Interviewer: A glutamate on one strand of the target, the HlyD family efflux transporter periplasmic adaptor subunit of Salmonella enterica, takes hydrogen bonds from a tyrosine and a histidine of our 77-residue minibinder.

The target is: MHGDKTITYTALFDTDVKYIESKTGVILKNKKVYSLDDEVLKKDEDVLELKERVLNNRLSRARKNVTTTREGLKKGFLAESDLDEAEQSLYELIIQEKENRKNIDVLNKKKSHLSLTVPGYFIIRNSFVYCNAYLKAGDDIVTVEFLNTLQVDVKTDPVQLSALKTGSDITWRSLVSNKSGAGKVSYIKQDDDITSGFKKVVVSIPDEWREELINLVDTPFEVIFDDKTH

The starting binder is: DVLEAILRFIRRFLREGRSVYLEQDGDNIYVYLTYREDGKYHFVAMARLSRYYRKNARAIARIFRKYIRLALRRRRR

Folding the sequences together gives this model.
């Protein structure tokens, strides 16, 4: 029995590890897994926010200048070249502000990768770092298996599979606790070894069982299928 | 050793006319048992056992033997 997905988290940029959960291979719930140093990003954020405020003030004045110049052109006080000049100045500031917004967006993406806190049940399968380790962009931090859905994979002969399909009713049973219950086939996929000719059948355990069965992750389960009913 | 204990057990299971499927993916050993009893198919799955327990070979062997023996006791013999 295992969880629904496994994700390897990587560093998006060069930084240091401030915190890493040391408990690997055990079931955790609602816990912070890691955090990275943000000191450089905070300094960059302060600069970009100041630039944005300055650019917005300049844009406001440039928009008013275009409006005033346009009115003066209509009244015959100004030449068309004066309006062209005002519009060119406004356009240059628009470009600068859009570029600063892009830099803010990049920084916000980096900020969203500064830490990982996992809601619900999970297991840290691998840790590639220690506290205070230096990371380069692309370095692996941790591999996490999420336990939002508990699943059992079984191999079946195609002949045995003829009646077994997605949505089929099955009985699951823990071989450790002898607990059992109803379940359904979630999907059927090709075996990783395509030469075997077998298929993998993925059975989901109903969510109401999660709290009772969570400590049985990685333990063997039995799936029972009554071929006369499905 | 652990692998030899697993292989001896699987040979015994096969001699009793039961189906066993083995898969190795790197350091992970997967064992799938299939049998019929009273008109029902029984599929037994062990996943990623060797990867999870590779630091403790005795614990791996004990768990593997325990779980396979539990599956065998569900038979009528």
């Amino acid at each position: 029995m295992h969880g629904d997905k496994t994700i390897t988290y990587t560093a998006l940029f060069d930084t240091d590890v401030k915190y890493i959960e040391s408990k690997t291979g055990v079931i955790l719930k609602n816990k912070k897994v890691y955090s990275l140093d943000d000191e450089v990003l905070k300094k960059d954020e302060d600069v970009l926010e100041l630039k944005e405020r300055v650019l917005n003030n300049r844009l406001s004045r440039a928009r008013k200048n275009v409006t005033t110049t346009r009115e003066g052109l209509k009244k015959g006080f100004l030449a068309e070249s004066d309006l062209d000049e005002a519009e060119q100045s406004l356009y240059e500031l628009i470009i600068q502000e859009k570029e600063n917004r892009k830099n803010i967006d990049v920084l916000n993406k980096k900020k969203s990768h500064l830490s990982l806190t996992v809601p619900g049940y999970f297991i840290i399968r691998n840790s590639f770092v220690y506290c205070n380790a230096y990371l380069k962009a692309g370095d692996d931090i941790v591999t996490v298996e999420f336990l939002n859905t508990l699943q059992v994979d079984v191999k079946t002969d195609p002949v045995q599979l003829s009646a077994l399909k997605t949505g089929s009713d099955i009985t699951w049973r823990s071989l450790v606790s002898n607990k059992s219950g109803a379940g359904k086939v979630s999907y059927i996929k090709q075996d990783d070894d395509i030469t075997s000719g077998f298929k993998k059948v993925v059975v989901s355990i109903p969510d109401e069982w999660r709290e009772e069965l969570i400590n049985l992750v990685d333990t063997p389960f039995e799936v029972i299928f009554d071929d006369k009913t499905h | 050793d652990v692998l030899e204990a697993i292989l001896r057990f699987i040979r015994r299971f096969l001699r009793e006319g039961r189906s066993v499927y083995l898969e190795q993916d790197g350091d992970n050993i997967y064992v799938y048992l299939t049998y019929r009893e009273d008109g029902k198919y029984h599929f037994v799955a062990m996943a990623r056992l060797s990867r999870y327990y590779r630091k403790n070979a005795r614990a791996i062997a004990r768990i593997f033997r325990k779980y396979i023996r539990l599956a065998l006791r569900r038979r009528r013999r």

How do they meet?

Designer: Every structure and binding effect here is inferred by computation, not observed. The binder's third strand pairs with the backbone of target F221, V223 and F225, alongside that glutamate, E222.

Interviewer: What does the first round, T34S/F43L/V44I, do to the binder?

Designer: Second-strand T34 grazes target K155. On the third strand, F43 rests on target V154, T156 and V223, and V44 on target L175 and E222. The variant is predicted to bind more tightly and becomes the best design so far. L43 meets target V154, Q160 and F225, S34 brushes target Q160, I44 keeps its partners, and binder G39 gains a backbone hydrogen bond to target D227. The strand pairing may be extending, though no single mutation can be credited.

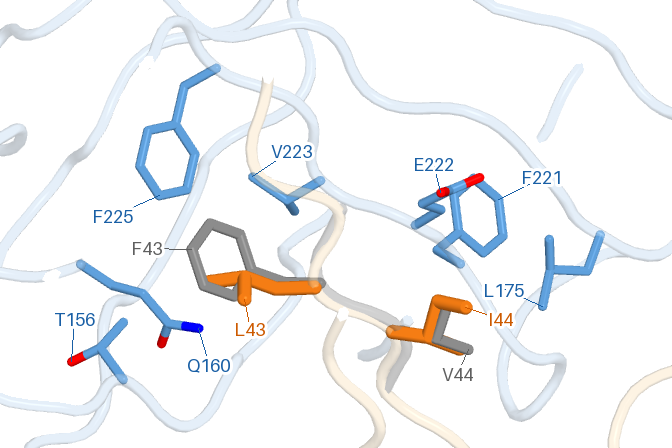
F43L/V44I, with old side chains gray and new ones orange, near target Q160, L175, E222 and F225 in blue. Only one of the repeated predictions is pictured each time, with dashes for its possible hydrogen bonds; the discussion ignores those that don't recur across predictions.

Interviewer: And E23P/Y32L/H42F?

Designer: First-strand E23 forms salt bridges with target K155 and K200, second-strand Y32 lies against both and target V154, and H42 hydrogen-bonds to target E222. This set is computed to be strongly unfavorable and is dropped. No reliable pose emerges, but proline may disrupt the strand while the set strips away polar contacts.

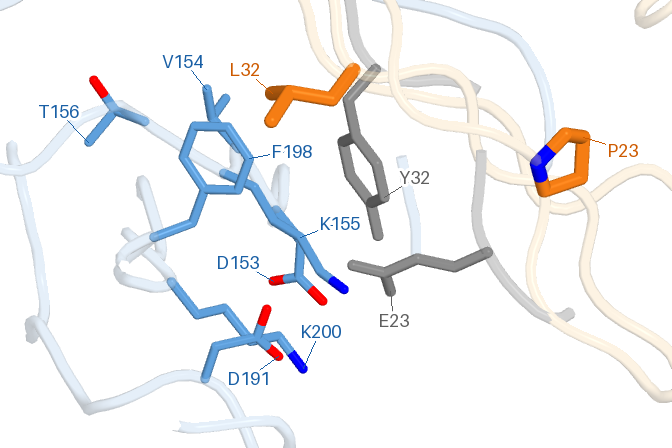
Y32L/E23P near target V154, K155 and K200.

Interviewer: What about L43M/M46Q/R48H?

Designer: Along the third strand, L43 touches target V154, Q160 and F225, M46 covers target P220, and R48 pairs with target E145. Binding is predicted to be weaker, so the old residues stay. Without a dependable pose, lost packing or charge pairing is only a guess.

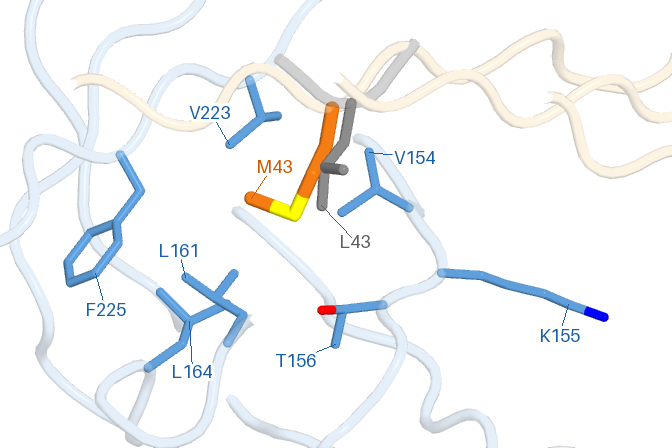
L43M among target V154, V223 and F225.

Interviewer: How does I6V fare?

Designer: I6, in the first helix, has no lasting target contact. Predicted binding is essentially unchanged, and isoleucine stays. Valine makes no steady contact either, probably explaining the indifference.

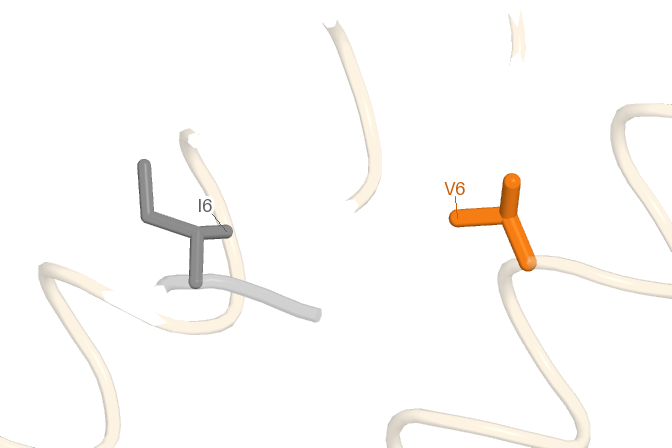
I6V, with no target residue close enough to draw.

Interviewer: And R11E/N56T?

Designer: Neither first-helix R11 nor loop residue N56 steadily engages the target. The pair is computed to be favorable and is kept. The replacements also stay clear, so contacts don't explain the gain.

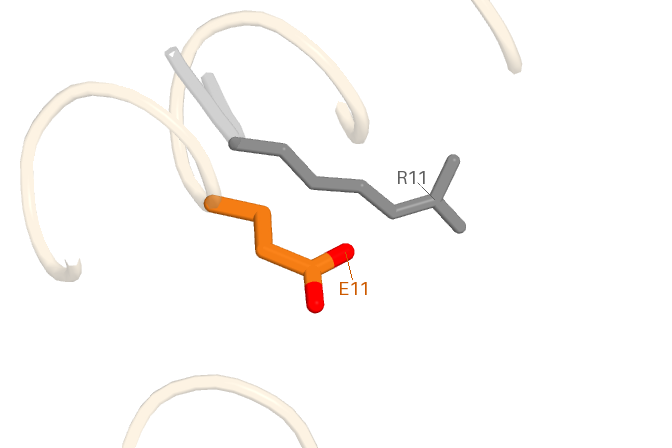
R11E, with no target residue nearby.

Interviewer: What happens with S34L/Y41N/L43H?

Designer: S34 brushes target Q160, third-strand Y41 lies across target Q160, F225 and D227, and L43 sits against target V154, Q160 and F225. The variant is predicted to bind far more weakly and is discarded. Its placement is uncertain, but polar replacements plausibly suit the greasy surface around target F225 poorly.

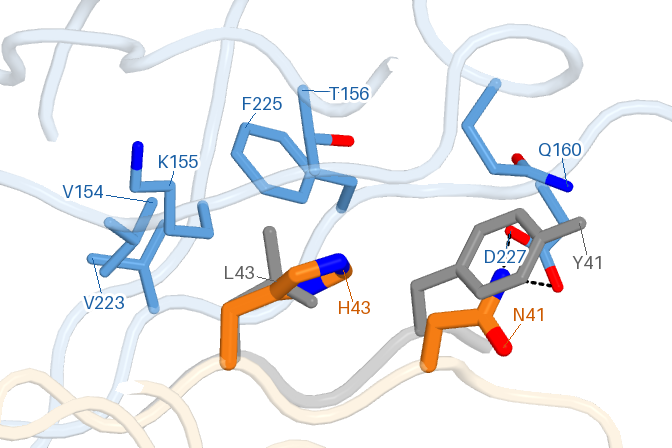
L43H/Y41N near target V154, Q160, F225 and D227.

Interviewer: And Y32W/Y41L?

Designer: Y32 contacts target V154, K155 and K200, while Y41 spans target Q160, F225 and D227. These mutations are computed to be unfavorable, so both tyrosines remain. W32 trades target K200 for D153. L41 retains its backbone bond but packs only against target Q160. Binder G39 loses target D227, and binder E23 loses target K200. Leucine may cover this surface less well than a flat ring, though tryptophan could share the blame.

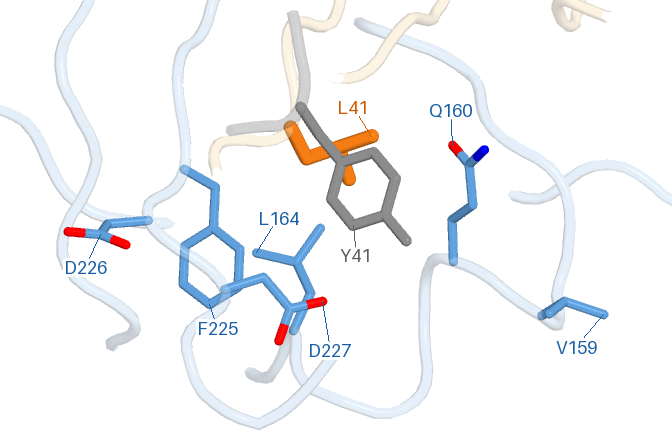
Y41L beside target Q160, F225 and D227.

Interviewer: What of E23D/H42Y/A45V?

Designer: E23 pairs with target K155 and K200, H42 hydrogen-bonds to target E222, and A45 joins the backbone of target F221. Weaker binding is predicted, and the set is left behind. D23 preserves the salt bridges and V45 adds packing against target D153 and V154, but Y42 lacks the hydrogen bond and binder Y32 leaves target K200. Those losses, or crowding by valine, may be responsible.

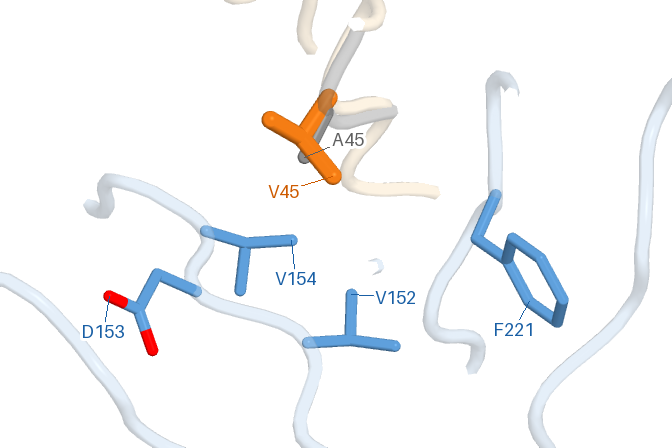
A45V near target V152, D153, V154 and F221.

Interviewer: And R18Y?

Designer: R18 occupies a loop without steady target contact. This variant is predicted to bind more tightly and carries forward. Y18 makes no steady contact either, but binder D25 gains a salt bridge to target K200, binder Y32 now hydrogen-bonds to that lysine, and binder Y67 reaches target V176. The benefit is probably indirect.

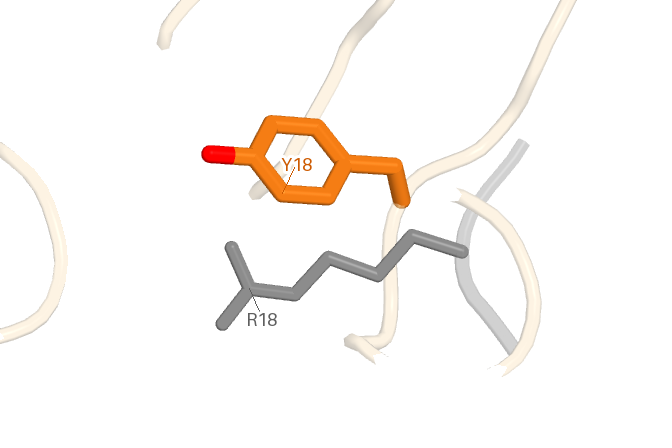
R18Y, with no target residue in drawing range.

Interviewer: What does R36Q do?

Designer: Second-strand R36 forms a salt bridge with target D227. The mutation is computed to be about neutral and is not adopted. Q36 hydrogen-bonds to the same aspartate, perhaps compensating for the lost charge.

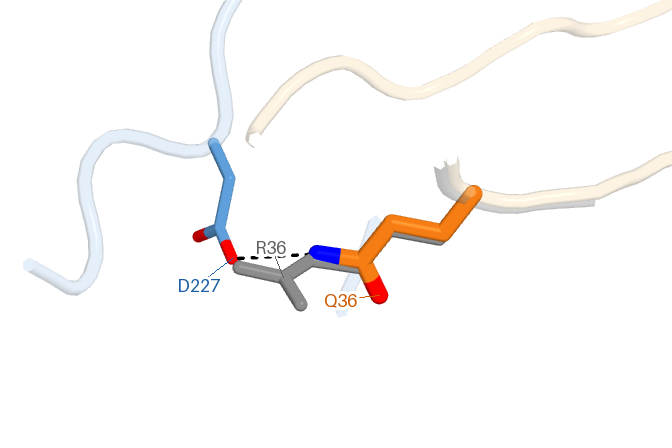
R36Q beside target D227.

Interviewer: And R77Q?

Designer: R77, the binder's C-terminal residue, has no stable target partner. Tighter binding is predicted, so glutamine joins the best design so far. Q77 hydrogen-bonds to target N178, while binder R74 gains hydrogen bonds to target R173 and V176. The neutral amide may help the second helix's end settle there.

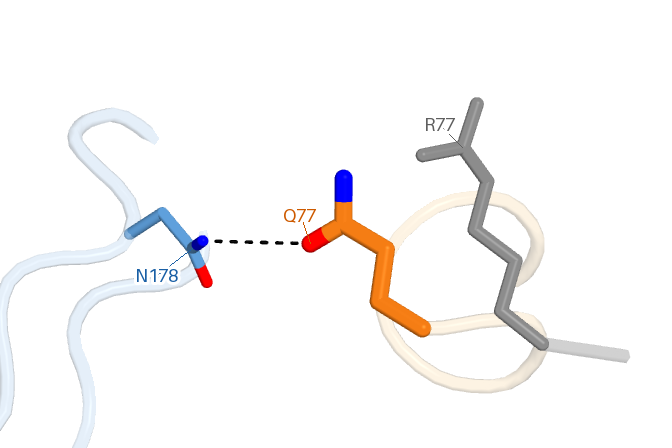
R77Q beside target N178.

Interviewer: How about V20P/R74A?

Designer: First-strand V20 has no persistent target contact. R74 hydrogen-bonds to target R173, L175 and V176 and leans on target N178. The pair is computed to be favorable and is retained. P20 stays off the interface, A74 keeps only its backbone bond to target R173, and binder L43 loses target Q160. These contacts leave the improvement unexplained.

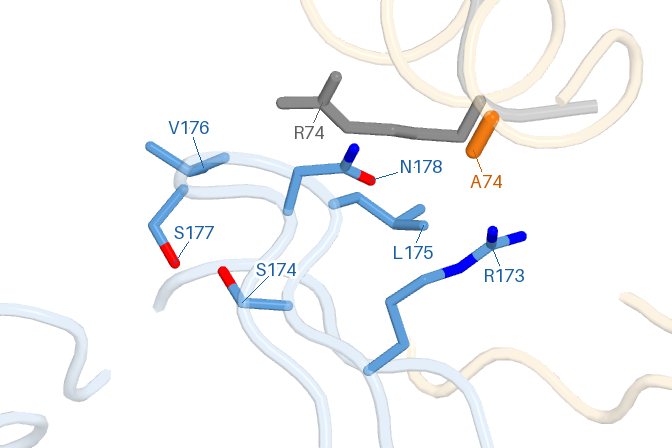
R74A near target R173, L175, V176 and N178.

Interviewer: And R36K?

Designer: R36 lies against target D227 in a salt bridge. Predicted binding holds about level, and arginine stays. Lysine reproduces those contacts, suggesting that either positive side chain serves.

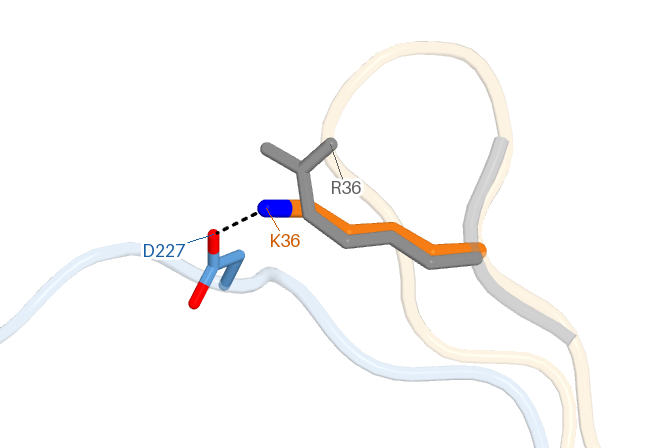
R36K beside target D227.

Interviewer: What about K40R/Y52F?

Designer: Third-strand K40 touches target I224 and pairs with target D226, while loop residue Y52 rests on target N126. The computed effect is roughly neutral, and neither mutation is kept. R40 contacts target I224 and F225 without the salt bridge, and F52 disengages. Binder D25 and R48 also lose bridges to target K200 and E145, respectively, so these pairings may contribute little.

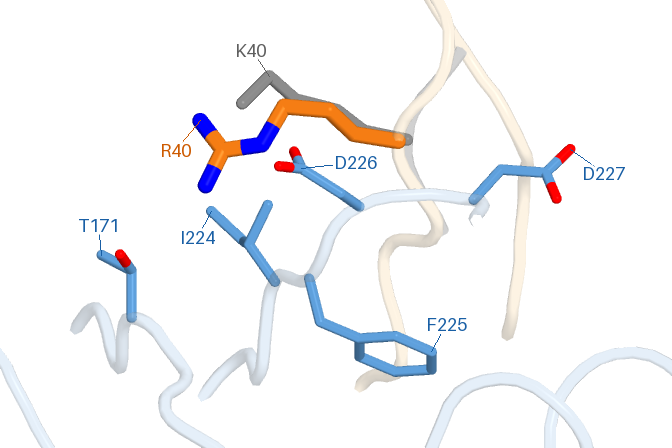
K40R near target I224, F225 and D226.

Interviewer: And R36K/Y41H?

Designer: R36 pairs with target D227, and Y41 covers target Q160, F225 and D227. The variant is predicted to bind about as tightly and is not adopted. Both replacements preserve those contacts, and H41 adds a hydrogen bond to target D227, while binder D25 loses target K200. Histidine's flat ring can apparently stand in for tyrosine's.

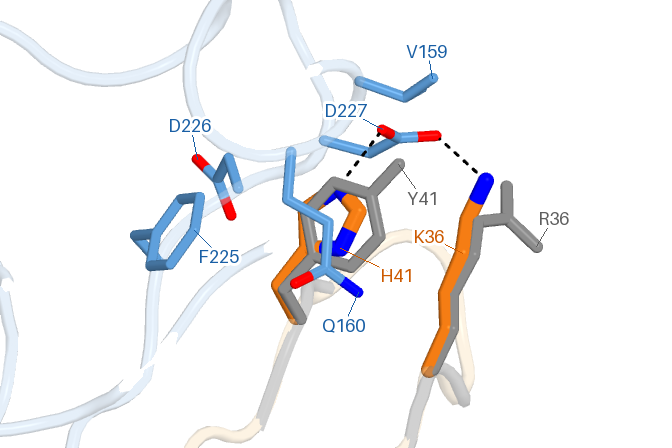
Y41H/R36K near target Q160, F225 and D227.

Interviewer: Which design is best overall?

Designer: The one carrying R11E/R18Y/V20P/T34S/F43L/V44I/N56T/R74A/R77Q. It is predicted to bind far more tightly than the start, with a confidently modelled interface.

Its sequence is: DVLEAILRFIERFLREGYSPYLEQDGDNIYVYLSYREDGKYHLIAMARLSRYYRKTARAIARIFRKYIRLALRARRQ

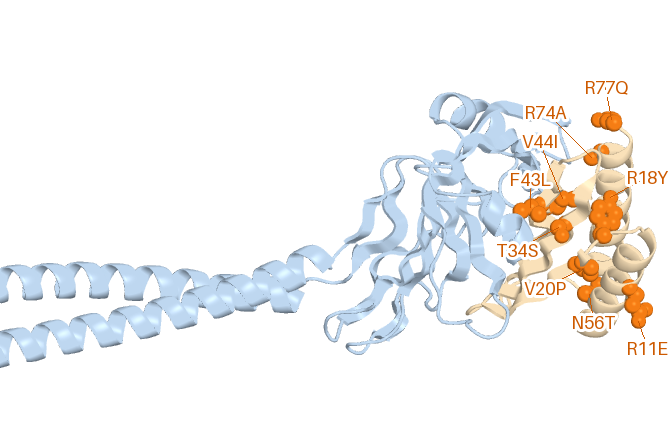
The final complex, with the target pale blue, the binder pale orange and side chains that differ from the start as orange spheres.

Interviewer: What does this target want from a binder?

Designer: The predictions favor backbone pairing from binder positions 39, 41, 43 and 45 to the target stretch from F221 to D227. On the binder, they favor a flat ring at 41, histidine at 42 facing target E222, aliphatic leucine and isoleucine at 43 and 44, and small alanine at 45. An acidic residue at 23 and tyrosine at 32 suit target K155 and K200. These preferences are tentative, since those mutations come in groups. Single mutations show that arginine, lysine or glutamine serves at 36, and favor tyrosine at 18 and glutamine at 77.

The predictions disfavor combinations that put proline at 23, remove the ring at 41, sacrifice the hydrogen bond at 42 or place a polar side chain at 43.